# Designing a nanobody against a SecDF P1 head subdomain

The target was a SecDF P1 head subdomain domain-containing protein from Myxococcia.

Target sequence: MSPRFRSFALRLVSTNPKAQRFSSWESGEIFPLSSRILLSGRHLREVRLLPDVRTGRPLIHLALRAGAKRRFALMTRRHKGRILAIVVGGKVVLAAPIYAQITSGILRIRLQKTQHIRRVYALITGR

Starting nanobody, numbered sequentially along the chain: QVQLQESGGGLVQPGGSLRLSCAASGFTSRIWRERWYRQAPGEEREFVAFITLRLGTTNYADSVKGRFTISRDNGKNTLYLQMNSLKPEDTAVYFCVADLDLEHNSWGQGTQVTVSS

Structure prediction before any mutation:
């Protein structure tokens, strides 16, 4: 039985000043994002709420489906130097430069407020 | 690969000032953004401010805006937080954070700030 995930998208930060703007969940920082969705909830195989082994704080563990893992590796290689944003519920949970190809198929979301991490998890899982 | 060490914390009276420092060492060429967070006893960590290294873009939590100033000396790889008009509510352990990439950041051990009579 394959789980259904939603409200999740990967997008690149755009240099186009007319690009749609998204705010960050915790800092209020504004990002202009490309309209192209690189990965969505349908590309996720697993979403788990786990303790971070170093801090004990909750994090969201995202595992990509096998086909999406290969595509993401290609995208991260192709888009080195660009800023990748993870968007959940219309807000940015993480934005960072791509310095290296990502081949693991694993993404981790860390937020400082427990209420934010729980709400983001609920939005992705539909719970 | 990046080590962070905070300093400059201490005890100060309400209305006083402190300047925190955070020295970065190791593989610092990959740092693209640095941040200050704080944690009061019994509370979760709270965003205070960030600065981006390339453009110097800054942002502040509403609770500190106008009183705190984040800055960086790129020649010394040192992040600063100038804290003015301190209030008892600012009492917390203050952490610096260096953001490296999508999966990695480094946190310092923290420095205690206590605002009390």

All structures and changes in binding described here were computed, and none was checked by experiment.

## CDR3 and CDR1 on the target strand from L94 to P97

With L102→Y, the binder's predicted hold on the target loosened. In the starting design, which served as the first reference, this CDR3 leucine packed against L94 and A96 on a target strand. The tyrosine candidate could not be placed on the target with confidence. A broad ring with a polar hydroxyl may have been a poor match for this aliphatic surface.

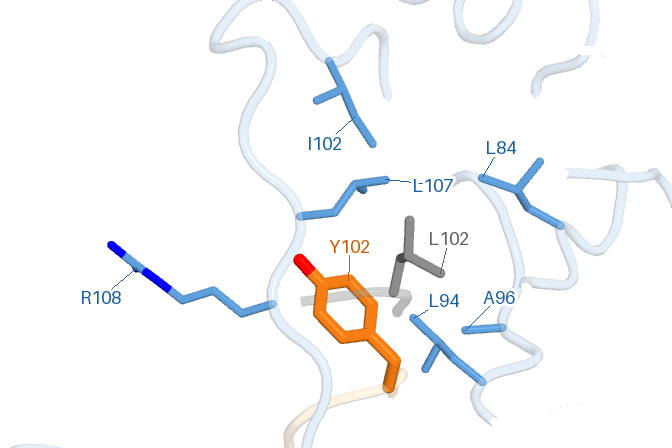
L102→Y near target L94, A96 and L107, with the old side chain in gray, the new one in orange and target residues in blue. Here and below, any dashes link polar atoms that lie close in one sampled model; the text follows the consensus of the predictions, so the two can differ.

The W32→V mutation seemed to hurt predicted binding. The CDR1 tryptophan had lain across target A95, A96 and P97, and with valine there was no reliable bound arrangement. An indole can cover several small nonpolar residues at once, and valine probably lacked that reach.

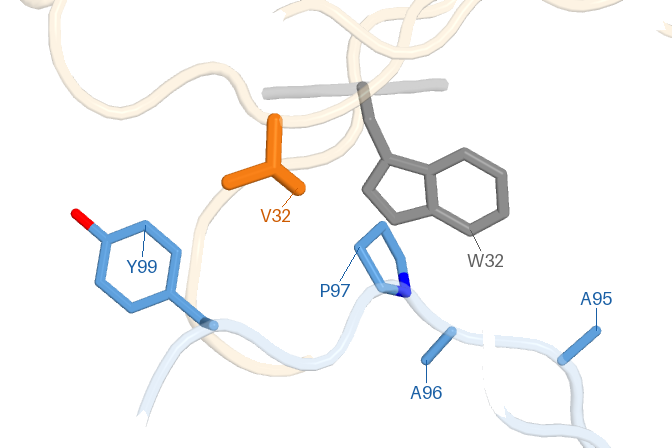
W32→V beside target A95, A96 and P97.

When L102→T went into the binder, computed affinity fell. The leucine's packing on target L94 and A96 gave way to an uncertain binding mode. Threonine is shorter and more polar, so it would be expected to cover that surface less well. The starting design remained the reference.

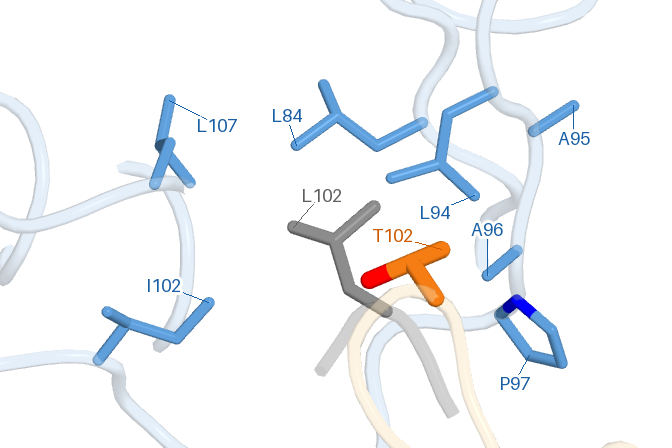
L102→T, laid onto the earlier design's pose, near target L94, A96 and L107.

## CDR1 and CDR2 away from direct contact

Relative to the reference, E34→M + G56→R was predicted to favor complex formation. Neither position 34 in CDR1 nor position 56 in CDR2 touched the target consistently, before or after, so the contacts did not explain the gain. Replacing a charged residue and a flexible glycine might have affected how the loops sat, but neither mutation was tested alone. Both were carried forward in the new reference.

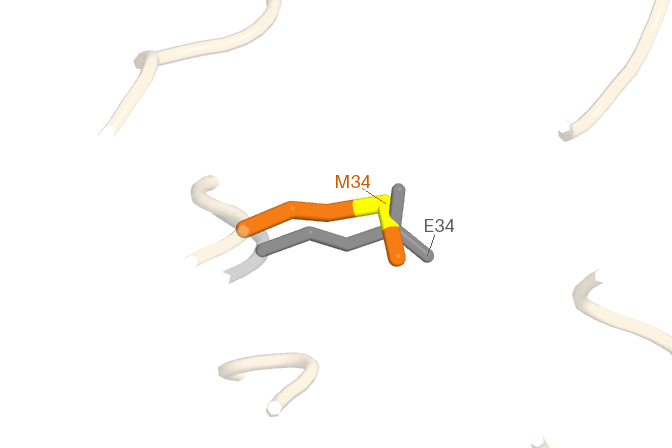
E34→M, with no target residue close enough to be drawn.

## CDR3 and CDR1 around target A96 and Y99

With D101→F, the modelled grip on the target loosened sharply. This CDR3 aspartate had only grazed target A96, P97 and the loop residue Y99, yet the phenylalanine candidate had no dependable pose. Such light contact did little to explain so large a loss. The aspartate may have mattered for the shape of CDR3, since its short carboxylate side chain often steadies turns.

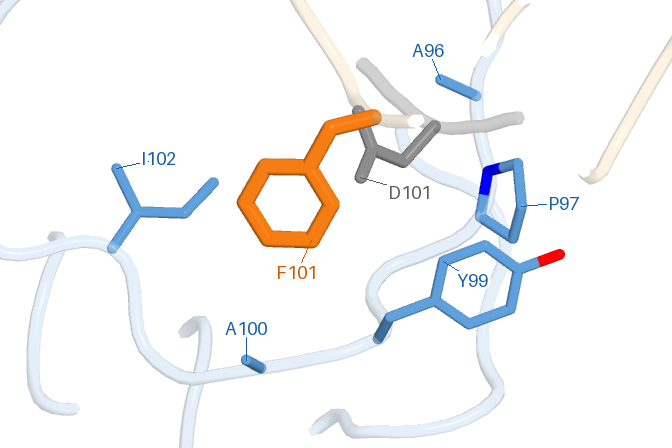
D101→F near target A96, P97 and Y99.

The R30→Q mutation appeared to do little to predicted binding. The CDR1 arginine had packed against target Y99 and hydrogen-bonded to it through the binder's backbone. Glutamine lost the packing but kept the bond, which suggested that the main chain mattered more here than the long, charged side chain. The reference kept R30.

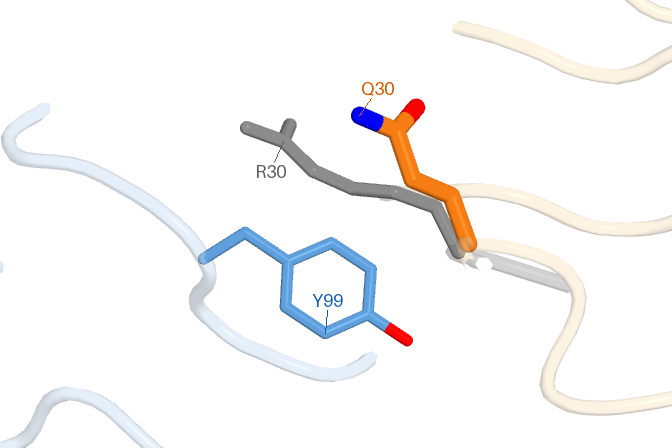
R30→Q beside target Y99.

When L102→Y was tried again, now alongside M34 and R56, predicted affinity fell steeply. As before, the leucine had rested on target L94 and A96, while the tyrosine left the position of the binder in doubt. The improved background evidently did not make this site more welcoming to an aromatic ring.

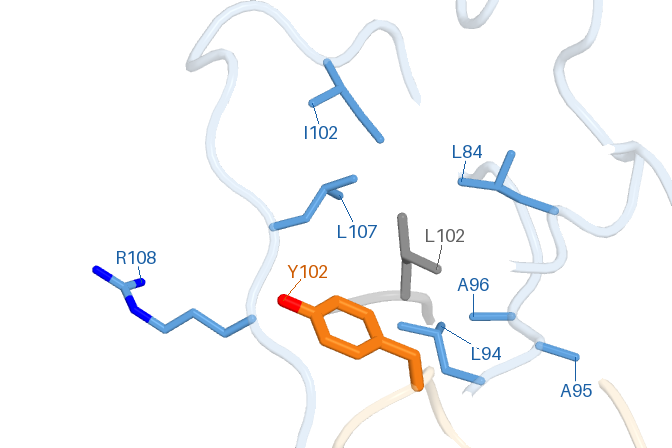
L102→Y near target L84, L94, A96 and L107.

Compared with the reference, L100→W left modelled complex formation essentially unaffected. Both the CDR3 leucine and the tryptophan merely brushed target P97 and Y99. The position seemed to have room for a large side chain but little surface for it to use, and the mutation was not retained.

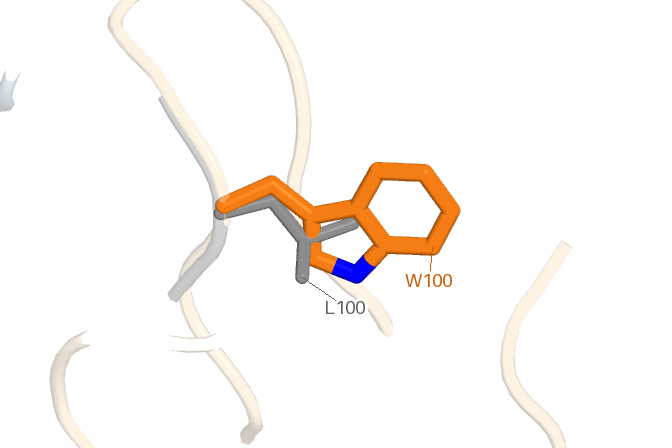
L100→W, with no target residue near enough to be shown.

With L100→I + D101→P, the predicted hold became much weaker. Both original CDR3 residues had lightly touched target P97 and Y99, with D101 also skimming A96, and the double mutant could not be confidently positioned. Proline restricts the backbone and removes its amide hydrogen, while isoleucine branches close to the main chain. Either could have disturbed the loop, and their effects could not be separated.

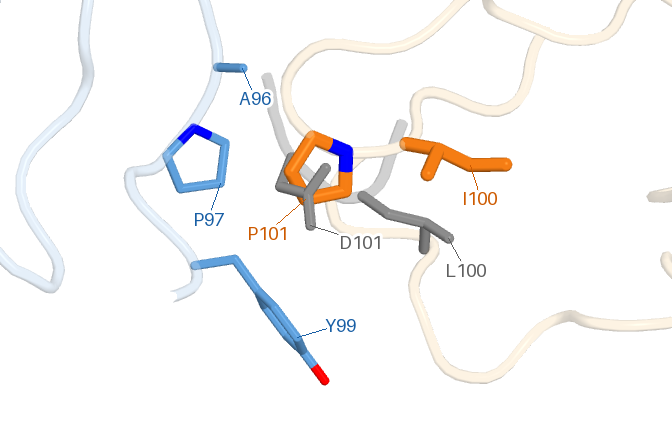
L100→I + D101→P near target A96, P97 and Y99.

The D101→I mutation on its own seemed to hurt predicted binding badly. The aspartate's slight contact with target A96, P97 and Y99 was again replaced by an unresolved binding mode. Isoleucine is much smaller than phenylalanine, so bulk alone was an unlikely explanation. Every replacement tried here had removed the carboxylate and put a nonpolar side chain in its place.

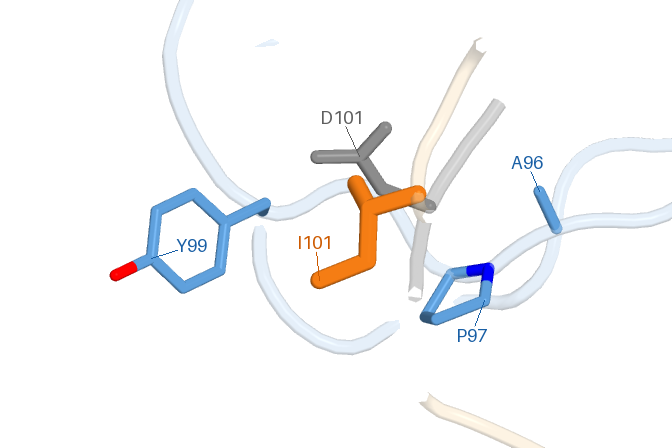
D101→I beside target A96, P97 and Y99.

When D101→I + E103→W went into CDR3, computed affinity dropped heavily. Binder E103 had formed a salt bridge with target R108 in the starting design, but in this reference it only skirted I106, R108 and R110, much as D101 skirted A96, P97 and Y99. The candidate had no convincing pose. Removing acidic residues near target arginines might be costly, but D101→I had already caused a large loss alone, so the effect of the tryptophan remained unknown.

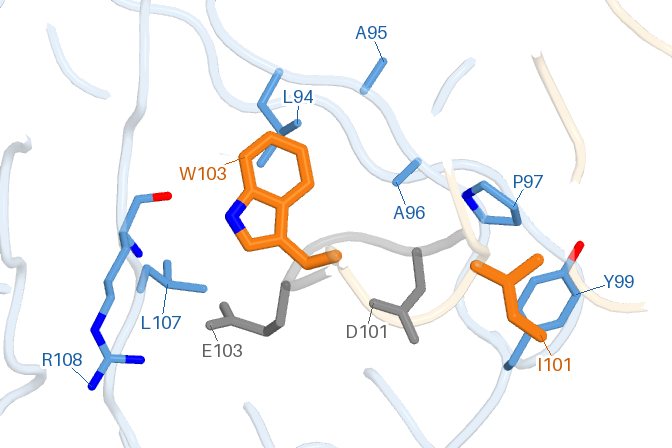
D101→I + E103→W, laid onto the earlier design's pose, near target A96, P97, Y99 and R108.

Against the same reference, L102→V was predicted to disfavor complex formation. Valine kept the hydrophobic character of the leucine that had packed on target L94 and A96, yet it yielded no trustworthy complex. Together with the tyrosine and threonine results, this suggested that the site depended on leucine's length and shape as well as its lack of polarity.

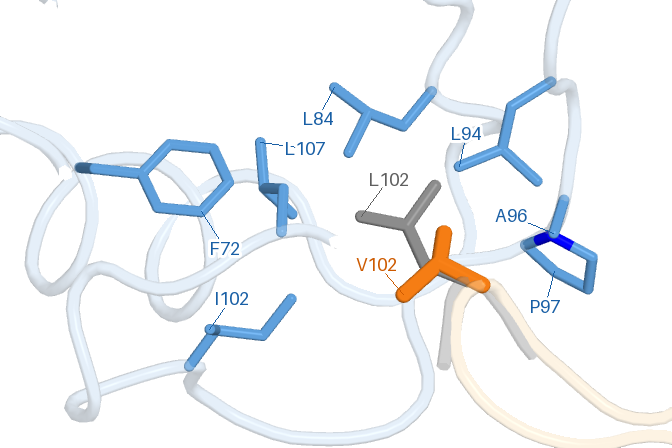
L102→V near target L84, L94, A96 and L107.

## CDR2 at target E29 and the neighboring hydrophobic contacts

With F50→V, the predicted hold on the target tightened greatly. The CDR2 phenylalanine had packed against target S27 in a loop and E29 on the adjoining strand, whereas valine touched only E29. New contacts appeared elsewhere: binder W32 reached target I83, binder L102 reached target L84, and binder R54 hydrogen-bonded to the backbone of target G81. The bulky ring may have been propping the surfaces apart, with the smaller side chain letting them settle together. This candidate became the reference.

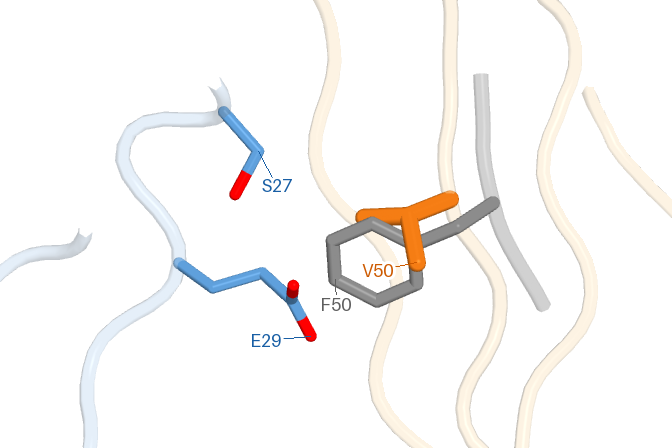
F50→V beside target S27 and E29.

The W32→K + L102→I pair seemed to do severe harm to modelled binding. In the reference, the CDR1 tryptophan covered target I83, A95, A96 and P97, and the CDR3 leucine lay against L84, L94 and A96. With both replaced, no bound arrangement was well supported. Lysine brought a charge to a nonpolar surface, and isoleucine moved the side chain's branch toward the backbone. Both were plausible liabilities, but the loss could not be assigned to either one.

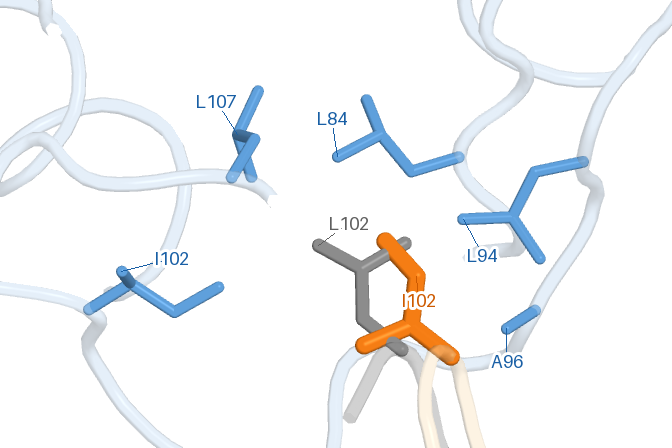
L102→I near target L84, L94, A96 and L107.

When T52→K was introduced, predicted affinity held roughly steady. The CDR2 threonine had hardly reached target E29. Lysine formed a salt bridge with E29, hydrogen-bonded to the backbone of target I30 and packed on target F31, but the bond from binder R54 to target G81 disappeared. That loss, perhaps with the cost of ordering a long, flexible side chain, may have offset the new contacts. The reference kept its threonine.

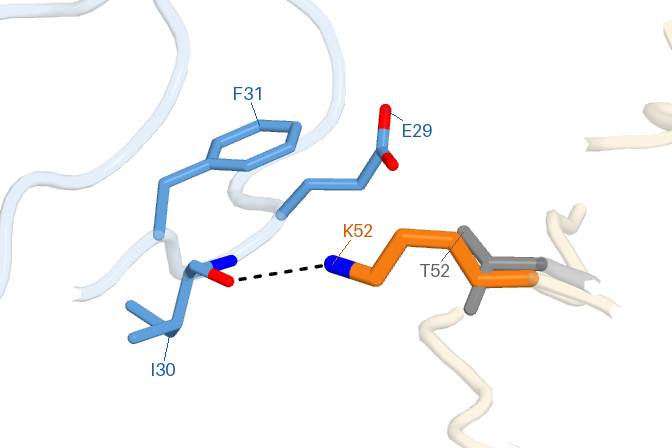
T52→K beside target E29, I30 and F31.

Relative to the reference, T52→N favored complex formation in the predictions. Asparagine turned the threonine's marginal contact with target E29 into a hydrogen bond, and binder W32 gained packing against target F31. Binder R54 also kept its bond to target G81. A short amide seemed able to engage the glutamate without the trade that came with lysine, and the mutation was kept.

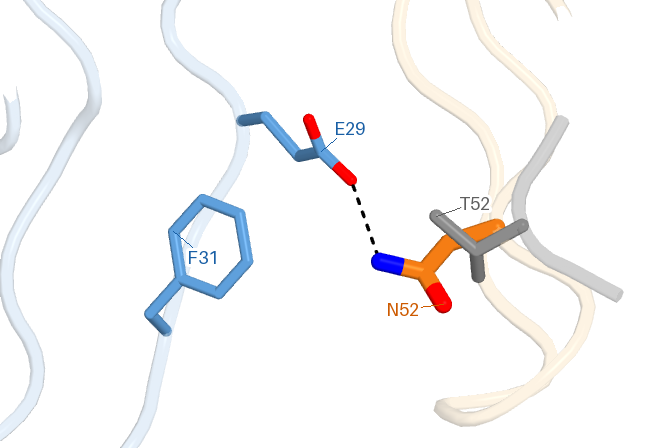
T52→N beside target E29 and F31.

## The interface as a whole

The best design carried E34→M + F50→V + T52→N + G56→R. It was predicted to bind far better than the starting nanobody, and its interface was modelled with confidence.

Final sequence: QVQLQESGGGLVQPGGSLRLSCAASGFTSRIWRMRWYRQAPGEEREFVAVINLRLRTTNYADSVKGRFTISRDNGKNTLYLQMNSLKPEDTAVYFCVADLDLEHNSWGQGTQVTVSS

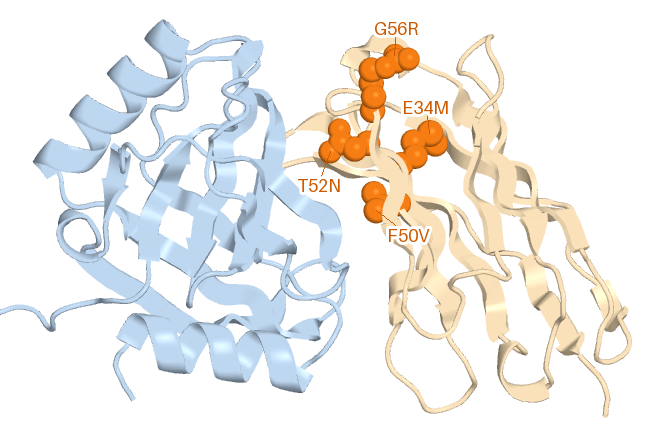
The final complex, with the target in pale blue, the binder in pale orange and the side chains that differ from the start as orange spheres.

The predictions favored a hydrophobic center built on binder W32 and L102. In the final model, the tryptophan spanned target F31, I83, A95, A96 and P97, while the leucine sat on L94 and A96. Position 32 appeared to need a broad side chain, and position 102 preferred leucine to tyrosine, threonine or valine. Aspartate was favored at binder position 101, where it finally packed on target Y99, and every candidate with a nonpolar replacement there fared far worse.

Around target E29, the predictions favored compact side chains: valine at binder position 50 and asparagine at 52. These accompanied a salt bridge from binder R33 to E29, hydrogen bonds from binder N59 to the backbone of target S27 and G28, and the bond from binder R54 to target G81. M34 and R56 were favored as a pair, without steady contacts of their own.

Binder E103 paired with target R108 in the final model. In the framework, binder Y37, R45 and W107 packed on target Q112, F47 rested on S27, and E44 engaged target R57, K113 and T114. None of these binder residues was varied alone, so their individual worth remained open, while binder positions 30 and 100 each tolerated a substitution without benefit. Overall, the predictions favored preserving W32, D101 and L102, avoiding a bulky ring at position 50, and giving target E29 a short polar partner that left the neighboring contacts intact.